Swaps in an antibody Fv against a bacterial efflux protein

The target is a transmembrane efflux protein from Actinomycetes, possibly only one domain of it: MLRGTVRARGGRPVEDARVTLLDAAGNVVDSLTTEADGSFRFVDLSSGEYTVIAAGYPPVATVLQVAGGGRTERDLLLGHED

The starting binder is an antibody Fv, a heavy and a light chain, each numbered straight along its sequence: VH: QVQLVQSGAEVKKPGSSVKVSCKASGGSISDFSISWVRQAPGQGLEWMGWILPFAEYTNYAQKFQGRVIITADESSNTAYMELNSLKSEDTAVYYCAKGFEEYDSRGRRWVYRDMDIWGQGTMVTVSS VL: DIVLTQTPLSLPVSLGDQASISCRSSQSLLNSNGDNSLHWYLQKPGQSPKLLIYKGSNRYSGVPDRFSGSGSGTDFTLKISRVEAEDLGVYFCSQSLLFSDRTFGAGTKLELK

In silico complex, binder last:
Amino acid sequence: MLRGTVRARGGRPVEDARVTLLDAAGNVVDSLTTEADGSFRFVDLSSGEYTVIAAGYPPVATVLQVAGGGRTERDLLLGHED
Amino acid sequence: QVQLVQSGAEVKKPGSSVKVSCKASGGSISDFSISWVRQAPGQGLEWMGWILPFAEYTNYAQKFQGRVIITADESSNTAYMELNSLKSEDTAVYYCAKGFEEYDSRGRRWVYRDMDIWGQGTMVTVSS
Amino acid sequence: DIVLTQTPLSLPVSLGDQASISCRSSQSLLNSNGDNSLHWYLQKPGQSPKLLIYKGSNRYSGVPDRFSGSGSGTDFTLKISRVEAEDLGVYFCSQSLLFSDRTFGAGTKLELK
Repeated sequence: MLRGTVRARGGRPVEDARVTLLDAAGNVVDSLTTEADGSFRFVDLSSGEYTVIAAGYPPVATVLQVAGGGRTERDLLLGHED
Repeated sequence: QVQLVQSGAEVKKPGSSVKVSCKASGGSISDFSISWVRQAPGQGLEWMGWILPFAEYTNYAQKFQGRVIITADESSNTAYMELNSLKSEDTAVYYCAKGFEEYDSRGRRWVYRDMDIWGQGTMVTVSS
Repeated sequence: DIVLTQTPLSLPVSLGDQASISCRSSQSLLNSNGDNSLHWYLQKPGQSPKLLIYKGSNRYSGVPDRFSGSGSGTDFTLKISRVEAEDLGVYFCSQSLLFSDRTFGAGTKLELK
């Protein structure tokens, strides 16, 4: 399982943010929108490298490793960099 | 069935820009990954970049970084590729292509980068 | 950059022959998810390319079972068990190991003797 929270600059959670999960080859494995508390969760993932993209202006992309059967947690911060 | 229809052939002078359109029908462009690939006369295929409109994510081949801009307009269901600072070696047929989709046994929707539906191609000629 | 080397560049056949096309990569195309990031396309004369095989060995929907892909890592093969007239054209291998780096082989022209 991979989960986390999408946050704006300043730490506030972002509702209805599009979060997209890519595998190592850049294929879209899953996509969803965040809950009211900014949370997202992807389940039943094989182990390997993934990229998580939070849509925004600009979008934020983070590469991470998912261990089989484990829990991976990653928060995404929007609204940074110029 | 999804179809991709591209804008017509163009003749350009060196140093100018070209913007090729790729209009989708039979599906929403916001659901696709769209790649741009070119083929110089009598030569092989060269990948330029892609866009994932629903993720607001774009990625470009290193060779074209700084010269190419790929966009999508969801209201017109159209993707665009703009190539700047044209040179004679940019003379080619330019294709747009959509990534194919598959549902796994758990009902999860996969969107691949591998391109199943291609536009008809747009010939761009760069000459003095 | 990942270089794909296809052999042969030209493959003359008679209809009904078996055909075999090789694609060799300058580096392993096995990704961290265990998938081979190598794909095969056919471009018939005057047409856009079409997908045949993805991830080394998976036939795309509607592709006849006379097409098969095999190999792993750096060496890949496309086989056509019985060539038909509709199979003539240029075959390209393509790799997608990295997000921003998709490359194609130079192509193999399958043509009648």

The structures and effects described here are likely, but they are computed by a model and none has been verified by measurement.

Would the heavy-chain R108M/R109F variant hurt the binder's grip on the target? Both arginines sit in CDR-H3 of the starting design, the first template. R108 packs on the target's D30, and its side chain hydrogen-bonds to the backbone of the target's V43 and D44. R109 only grazes the target's V28, V29 and D30. Yes, the pair is predicted to weaken binding, so the template stays. The model can't place the new side chains reliably, but methionine has neither the charge nor the hydrogen bonds of R108, which may be the cost.

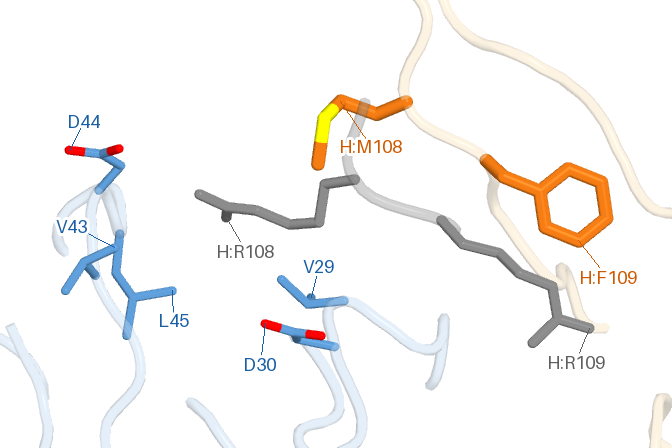
Heavy-chain R108M/R109F, with the old side chains in gray, the new ones in orange and the target's V29, D30, V43, D44 and L45 in blue. Here and below, any dashes link polar atoms that lie close in one sampled model; the description keeps to bonds found in a majority of the models.

Does heavy-chain F54Y reduce the binder's affinity for the target? F54, in CDR-H2, packs on the target's T20 and V28. No, the predicted affinity stays about where it was, and the template is kept. Y54 leaves T20 and V28, packs on the target's R18 and S31 instead, and makes a hydrogen bond to R18 through its own backbone. The new contacts probably offset the lost ones.

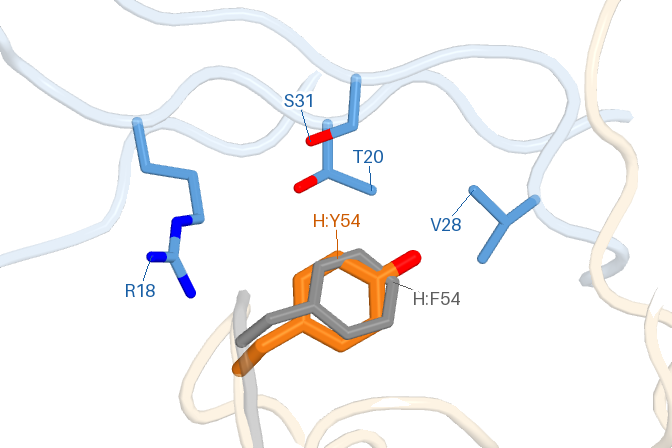
Heavy-chain F54Y beside the target's R18, T20, V28 and S31.

I'd welcome your opinion on whether heavy-chain L52V/R108Q with light-chain S32T pushes the affinity of the binder up or down. L52, in CDR-H2, packs on the target's V28. R108 has the contacts already described, and S32, in CDR-L1, hydrogen-bonds through its side chain to the backbone of the target's E49. Down, by the model's estimate, and the template is unchanged. The new contacts can't be read with confidence. Glutamine is polar but uncharged, so a weaker attraction to D30 is one plausible cause; the trial can't separate the three swaps.

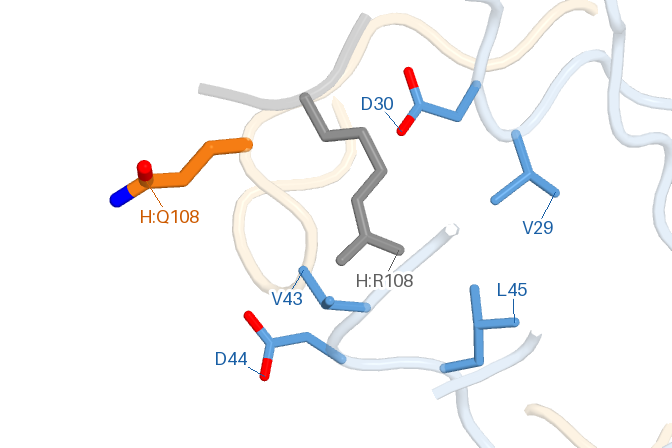
Heavy-chain R108Q near the target's V29, D30, V43, D44 and L45.

Does heavy-chain R106T with light-chain L97W/F99Y confer improved recognition of the target? R106, in CDR-H3, lightly touches the target's D44. In CDR-L3, L97 brushes the target's A24 and A25, while F99 packs on its L22, A25, G26 and T51. No, recognition is predicted to worsen, and the template stands. No dependable placement emerges for the new residues, so the contacts don't show which swap is to blame.

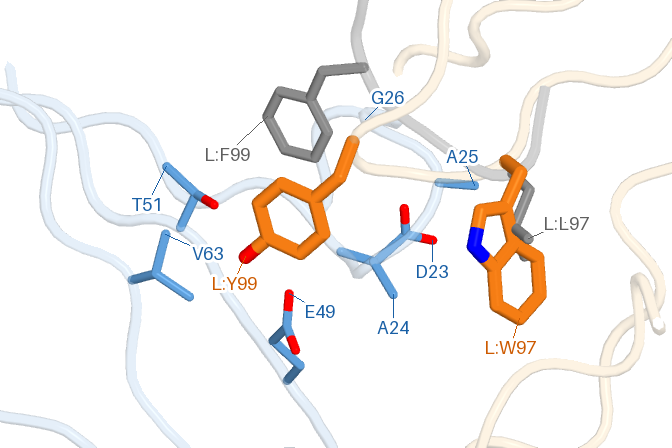
Light-chain L97W/F99Y, laid onto the earlier design's pose, with the target's D23, A24, A25, G26, E49, T51 and V63.

Would the heavy-chain W50Y/F54V variant, with light-chain S96T, hurt the binder's grip on the target? W50, in CDR-H2, makes slight contact with the target's L22 and G26; F54 packs on T20 and V28; S96, in CDR-L3, just reaches A25. Yes, weaker binding is predicted, and the template remains. The modelled positions of the new side chains are too uncertain to interpret. Valine is greasy like phenylalanine but much smaller, so it may fill less space beside T20 and V28, though the other swaps could share the loss.

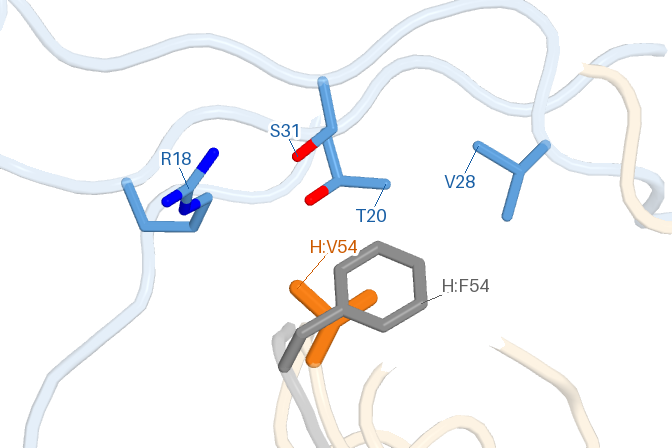
Heavy-chain F54V with the target's R18, T20, V28 and S31.

Does heavy-chain L52R/F54S reduce the binder's affinity for the target? In the template these two CDR-H2 residues both pack on V28, and F54 also reaches T20. Yes, the prediction is a reduced affinity, and the template carries on. The new contacts are unclear. A charged side chain and a small polar one replace two greasy ones, which probably suits V28 poorly.

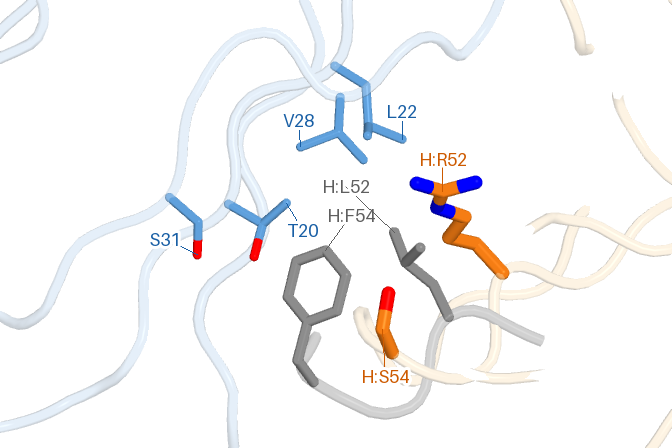
Heavy-chain L52R/F54S around the target's T20, L22, V28 and S31.

I'd welcome your opinion on whether heavy-chain L52F/F54D pushes the affinity of the binder up or down. The same two side chains change, again giving up their packing on V28 and T20. Down, the model expects, and the template is retained. Neither new residue is placed with any certainty. Since F52 is still greasy, the negative charge of D54 is the likelier problem, but the trial doesn't isolate it.

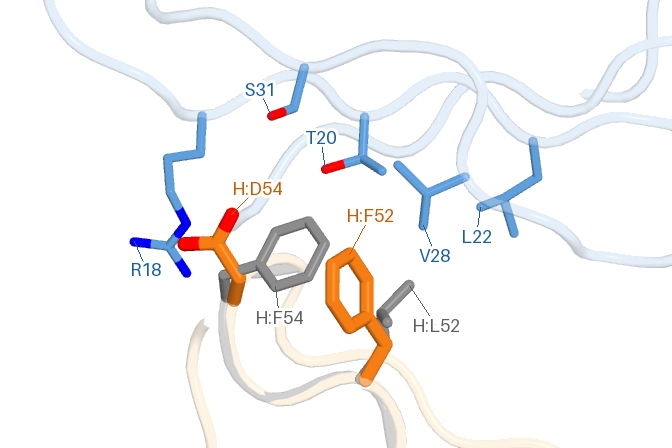
Heavy-chain L52F/F54D with the target's R18, T20, L22, V28 and S31.

Does heavy-chain L52Q/Y57P confer improved recognition of the target? L52 packs on V28, and Y57, also in CDR-H2, packs on the target's I53. No, recognition is predicted to become far worse, and the template is untouched. The model offers no clear view of the replacements. Proline lacks the aromatic ring that Y57 lays against I53, and glutamine is more polar than leucine; either change could contribute.

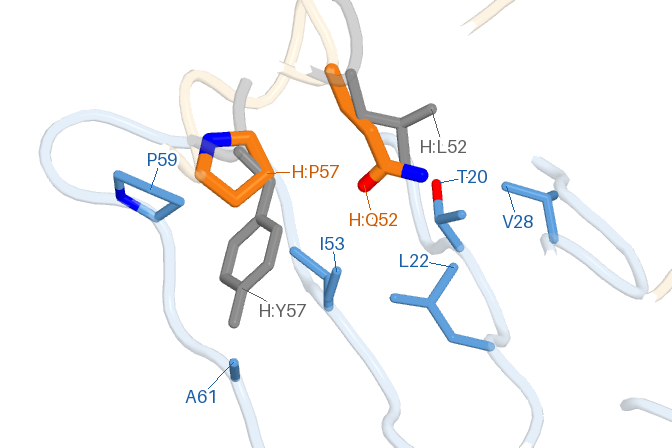
Heavy-chain L52Q/Y57P, laid onto the earlier design's pose, with the target's T20, L22, V28, I53, P59 and A61.

Would the heavy-chain E56G variant hurt the binder's grip on the target? E56, in CDR-H2, packs on the target's A55, and its side chain hydrogen-bonds to the backbone of the target's G56. No, binding is expected to hold about steady, and the template is kept. G56 of the binder has only a faint contact with the target's P59, and the neighboring heavy-chain A55 loses its packing on T20. The glutamate's contacts therefore seem to add little overall.

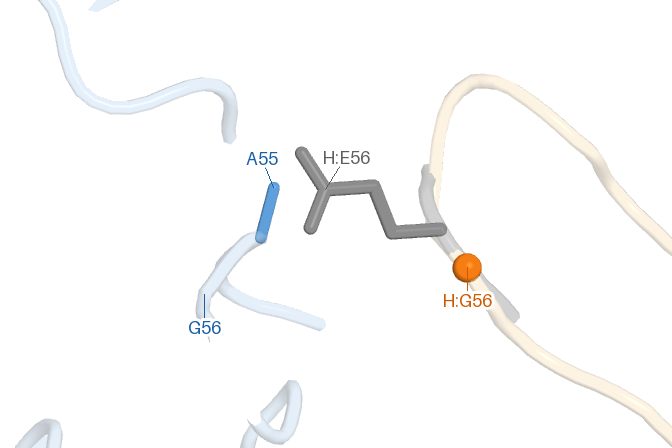
Heavy-chain E56G facing the target's A55 and G56.

Does heavy-chain R113Y reduce the binder's affinity for the target? R113, in CDR-H3, packs on the target's G26. Its side chain hydrogen-bonds to the backbone of A25, and its own backbone hydrogen-bonds to N27. No, the computed affinity is about the same, and the template doesn't change. Y113 keeps the packing on G26 but loses both hydrogen bonds. The contacts alone don't explain why that costs so little.

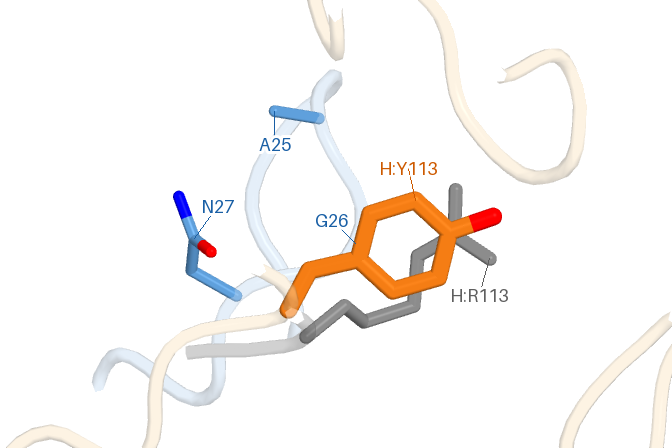
Heavy-chain R113Y beside the target's A25, G26 and N27.

I'd welcome your opinion on whether heavy-chain E56L/R108N/V111W pushes the affinity of the binder up or down. E56 and R108 have the contacts given above. V111, in CDR-H3, packs on the target's V28 and pairs with it, backbone to backbone. Down, according to the prediction, and the template stays in place. The new side chains can't be located securely. Asparagine is shorter than arginine and uncharged, so it probably serves D30 less well, but the bulky W111 or L56 may also matter.

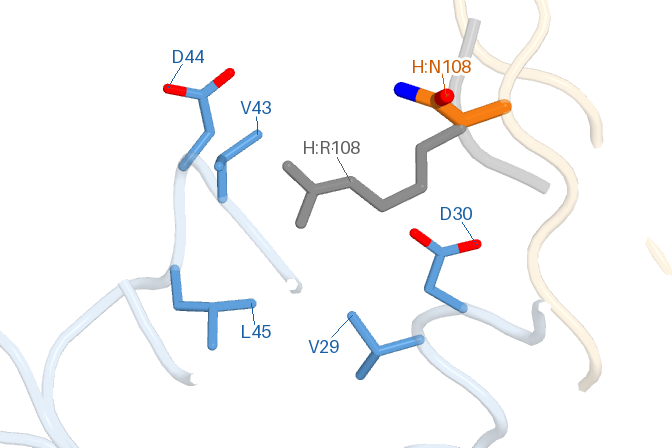
Heavy-chain R108N with the target's V29, D30, V43, D44 and L45.

Does heavy-chain V111I with light-chain L98S confer improved recognition of the target? V111 has its packing and backbone pairing with V28, while L98, in CDR-L3, has no steady contact with the target. Yes, recognition is predicted to improve, and this pair becomes the new template. I111 keeps both contacts with V28, S98 lightly meets A24, and light-chain S32 now packs on the target's G48. Isoleucine's slightly larger greasy side chain may suit V28, but the gain belongs to the pair.

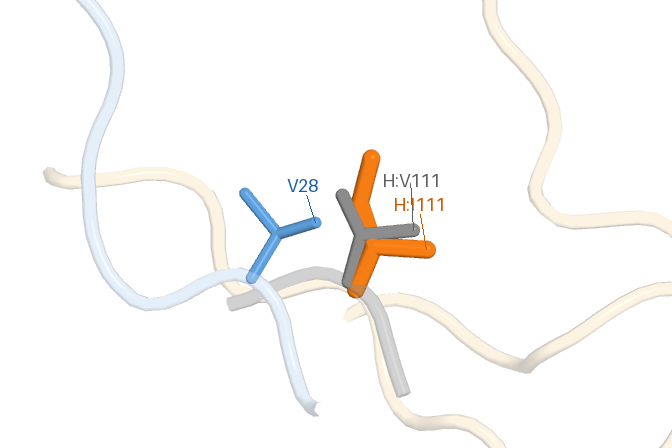
Heavy-chain V111I against the target's V28.

Would the heavy-chain F54Q/Y57L variant hurt the binder's grip on the target? In the new template F54 still packs on T20 and V28, and Y57 packs on both I53 and A61. Yes, binding is predicted to weaken, and the template holds its place. Q54 gains a hydrogen bond to the target's S31 but gives up T20 and V28. L57 only skims L22 and I53, and light-chain S32 loses G48. One polar contact probably doesn't repay the lost packing.

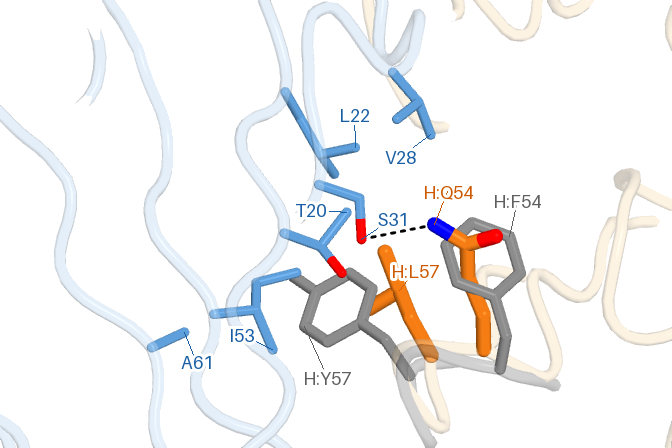
Heavy-chain F54Q/Y57L among the target's T20, L22, V28, S31, I53 and A61.

Does heavy-chain F54M/E56G/R106S reduce the binder's affinity for the target? F54 packs on T20 and V28. E56 packs on the target's A55 and P59 and hydrogen-bonds to the backbone of its G56. R106 now packs on D44 and forms a salt bridge with it. No, the affinity is predicted to rise, and all three swaps enter the template. M54 keeps V28 but not T20, G56 has a slight contact with P59, and S106 has no steady one. R108 shifts its packing from D30 to V29. Methionine's greasy character may help at V28, but the contacts don't explain the gain, least of all with a salt bridge lost.

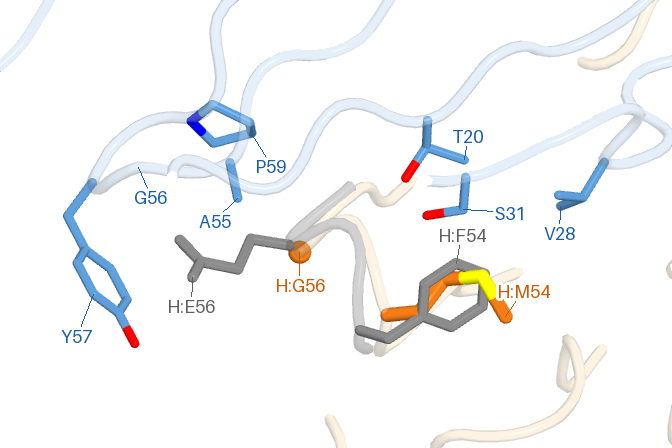
Heavy-chain F54M/E56G with the target's T20, V28, S31, A55, G56, Y57 and P59.

I'd welcome your opinion on whether heavy-chain R109Y with light-chain N33L/S96Y pushes the affinity of the binder up or down. R109 grazes V28 and V29, and S96 slightly touches A25. N33, in CDR-L1, does more: its side chain hydrogen-bonds to the backbone of the target's A24, S47 and E49. Down, and by a large predicted margin, so the template is kept. The replacements have no reliable modelled position. Leucine can't make N33's side-chain hydrogen bonds, a likely part of the loss, though three swaps came together.

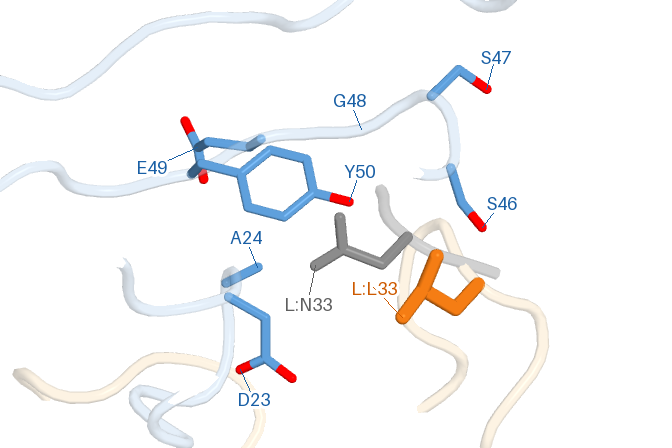
Light-chain N33L with the target's D23, A24, S46, S47, G48, E49 and Y50.

Does light-chain F99Q confer improved recognition of the target? In the template F99 packs on L22, G26 and T51. Yes, recognition is predicted to improve, and this single swap joins the template. Q99 pairs with A24 backbone to backbone and hydrogen-bonds to T51. Heavy-chain W50 gains packing on G26, and Y57 gains L22 and A61, while M54 loses V28 and heavy-chain A55 loses T20. A polar side chain probably suits T51, and the added packing nearby may help too.

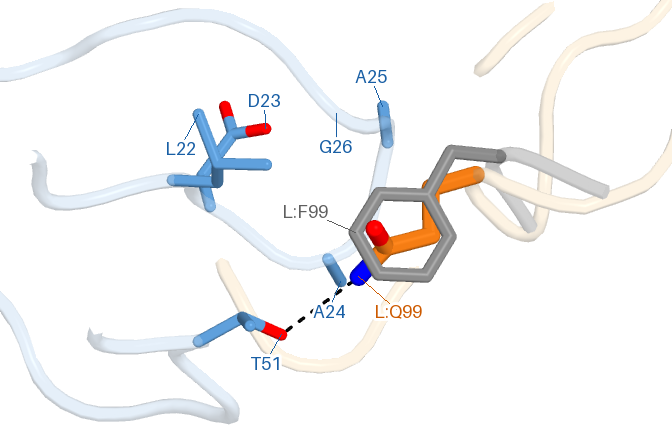
Light-chain F99Q near the target's L22, D23, A24, A25, G26 and T51.

That last template is the best design overall. It is predicted to bind far better than the starting one, with moderate confidence in its modelled interface: VH: QVQLVQSGAEVKKPGSSVKVSCKASGGSISDFSISWVRQAPGQGLEWMGWILPMAGYTNYAQKFQGRVIITADESSNTAYMELNSLKSEDTAVYYCAKGFEEYDSSGRRWIYRDMDIWGQGTMVTVSS VL: DIVLTQTPLSLPVSLGDQASISCRSSQSLLNSNGDNSLHWYLQKPGQSPKLLIYKGSNRYSGVPDRFSGSGSGTDFTLKISRVEAEDLGVYFCSQSLSQSDRTFGAGTKLELK

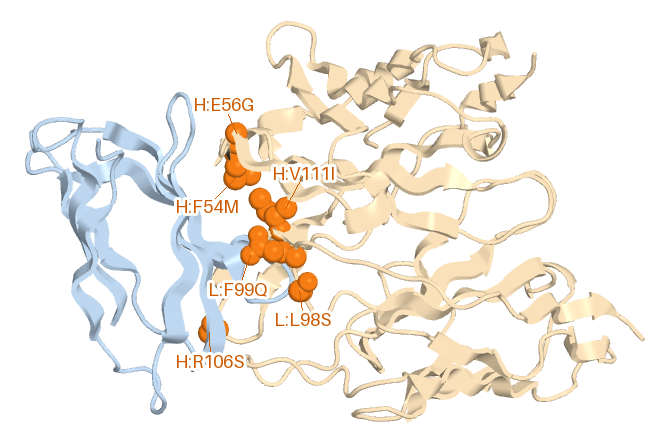
The whole final complex, with the target in pale blue, the binder in pale orange and the side chains that differ from the start as orange spheres.

What does this target want from a binder? The predictions favor a greasy, aromatic patch from the heavy chain: L52 and I111 on V28, W110 on V29 and N27, W50 on L22 and G26, and Y57 on L22, I53 and A61. Every trial that changes L52 fares worse, as do both that change Y57, but always alongside other swaps. At 54, tyrosine is tolerated and methionine belongs to a winning trio, while trials with valine, serine, aspartate or glutamine lose.

Next to that patch, the predictions favor a long, positively charged side chain at heavy-chain 108, where arginine meets D30 and the backbone of V43 and D44. Methionine, glutamine and asparagine there all appear in losing trials. Heavy-chain 56 and 113 look more forgiving, since E56G and R113Y alone change little.

On the light chain, the model favors small polar side chains that can hydrogen-bond: N33 and S32 toward the target's backbone, and Q99 toward T51. Best avoided, it seems, are a greasy residue at 33 and the loss of the ring at heavy-chain 57, though neither is tested alone. One question stays open: light-chain D35 sits close to the target's D23, a like charge that no trial changes.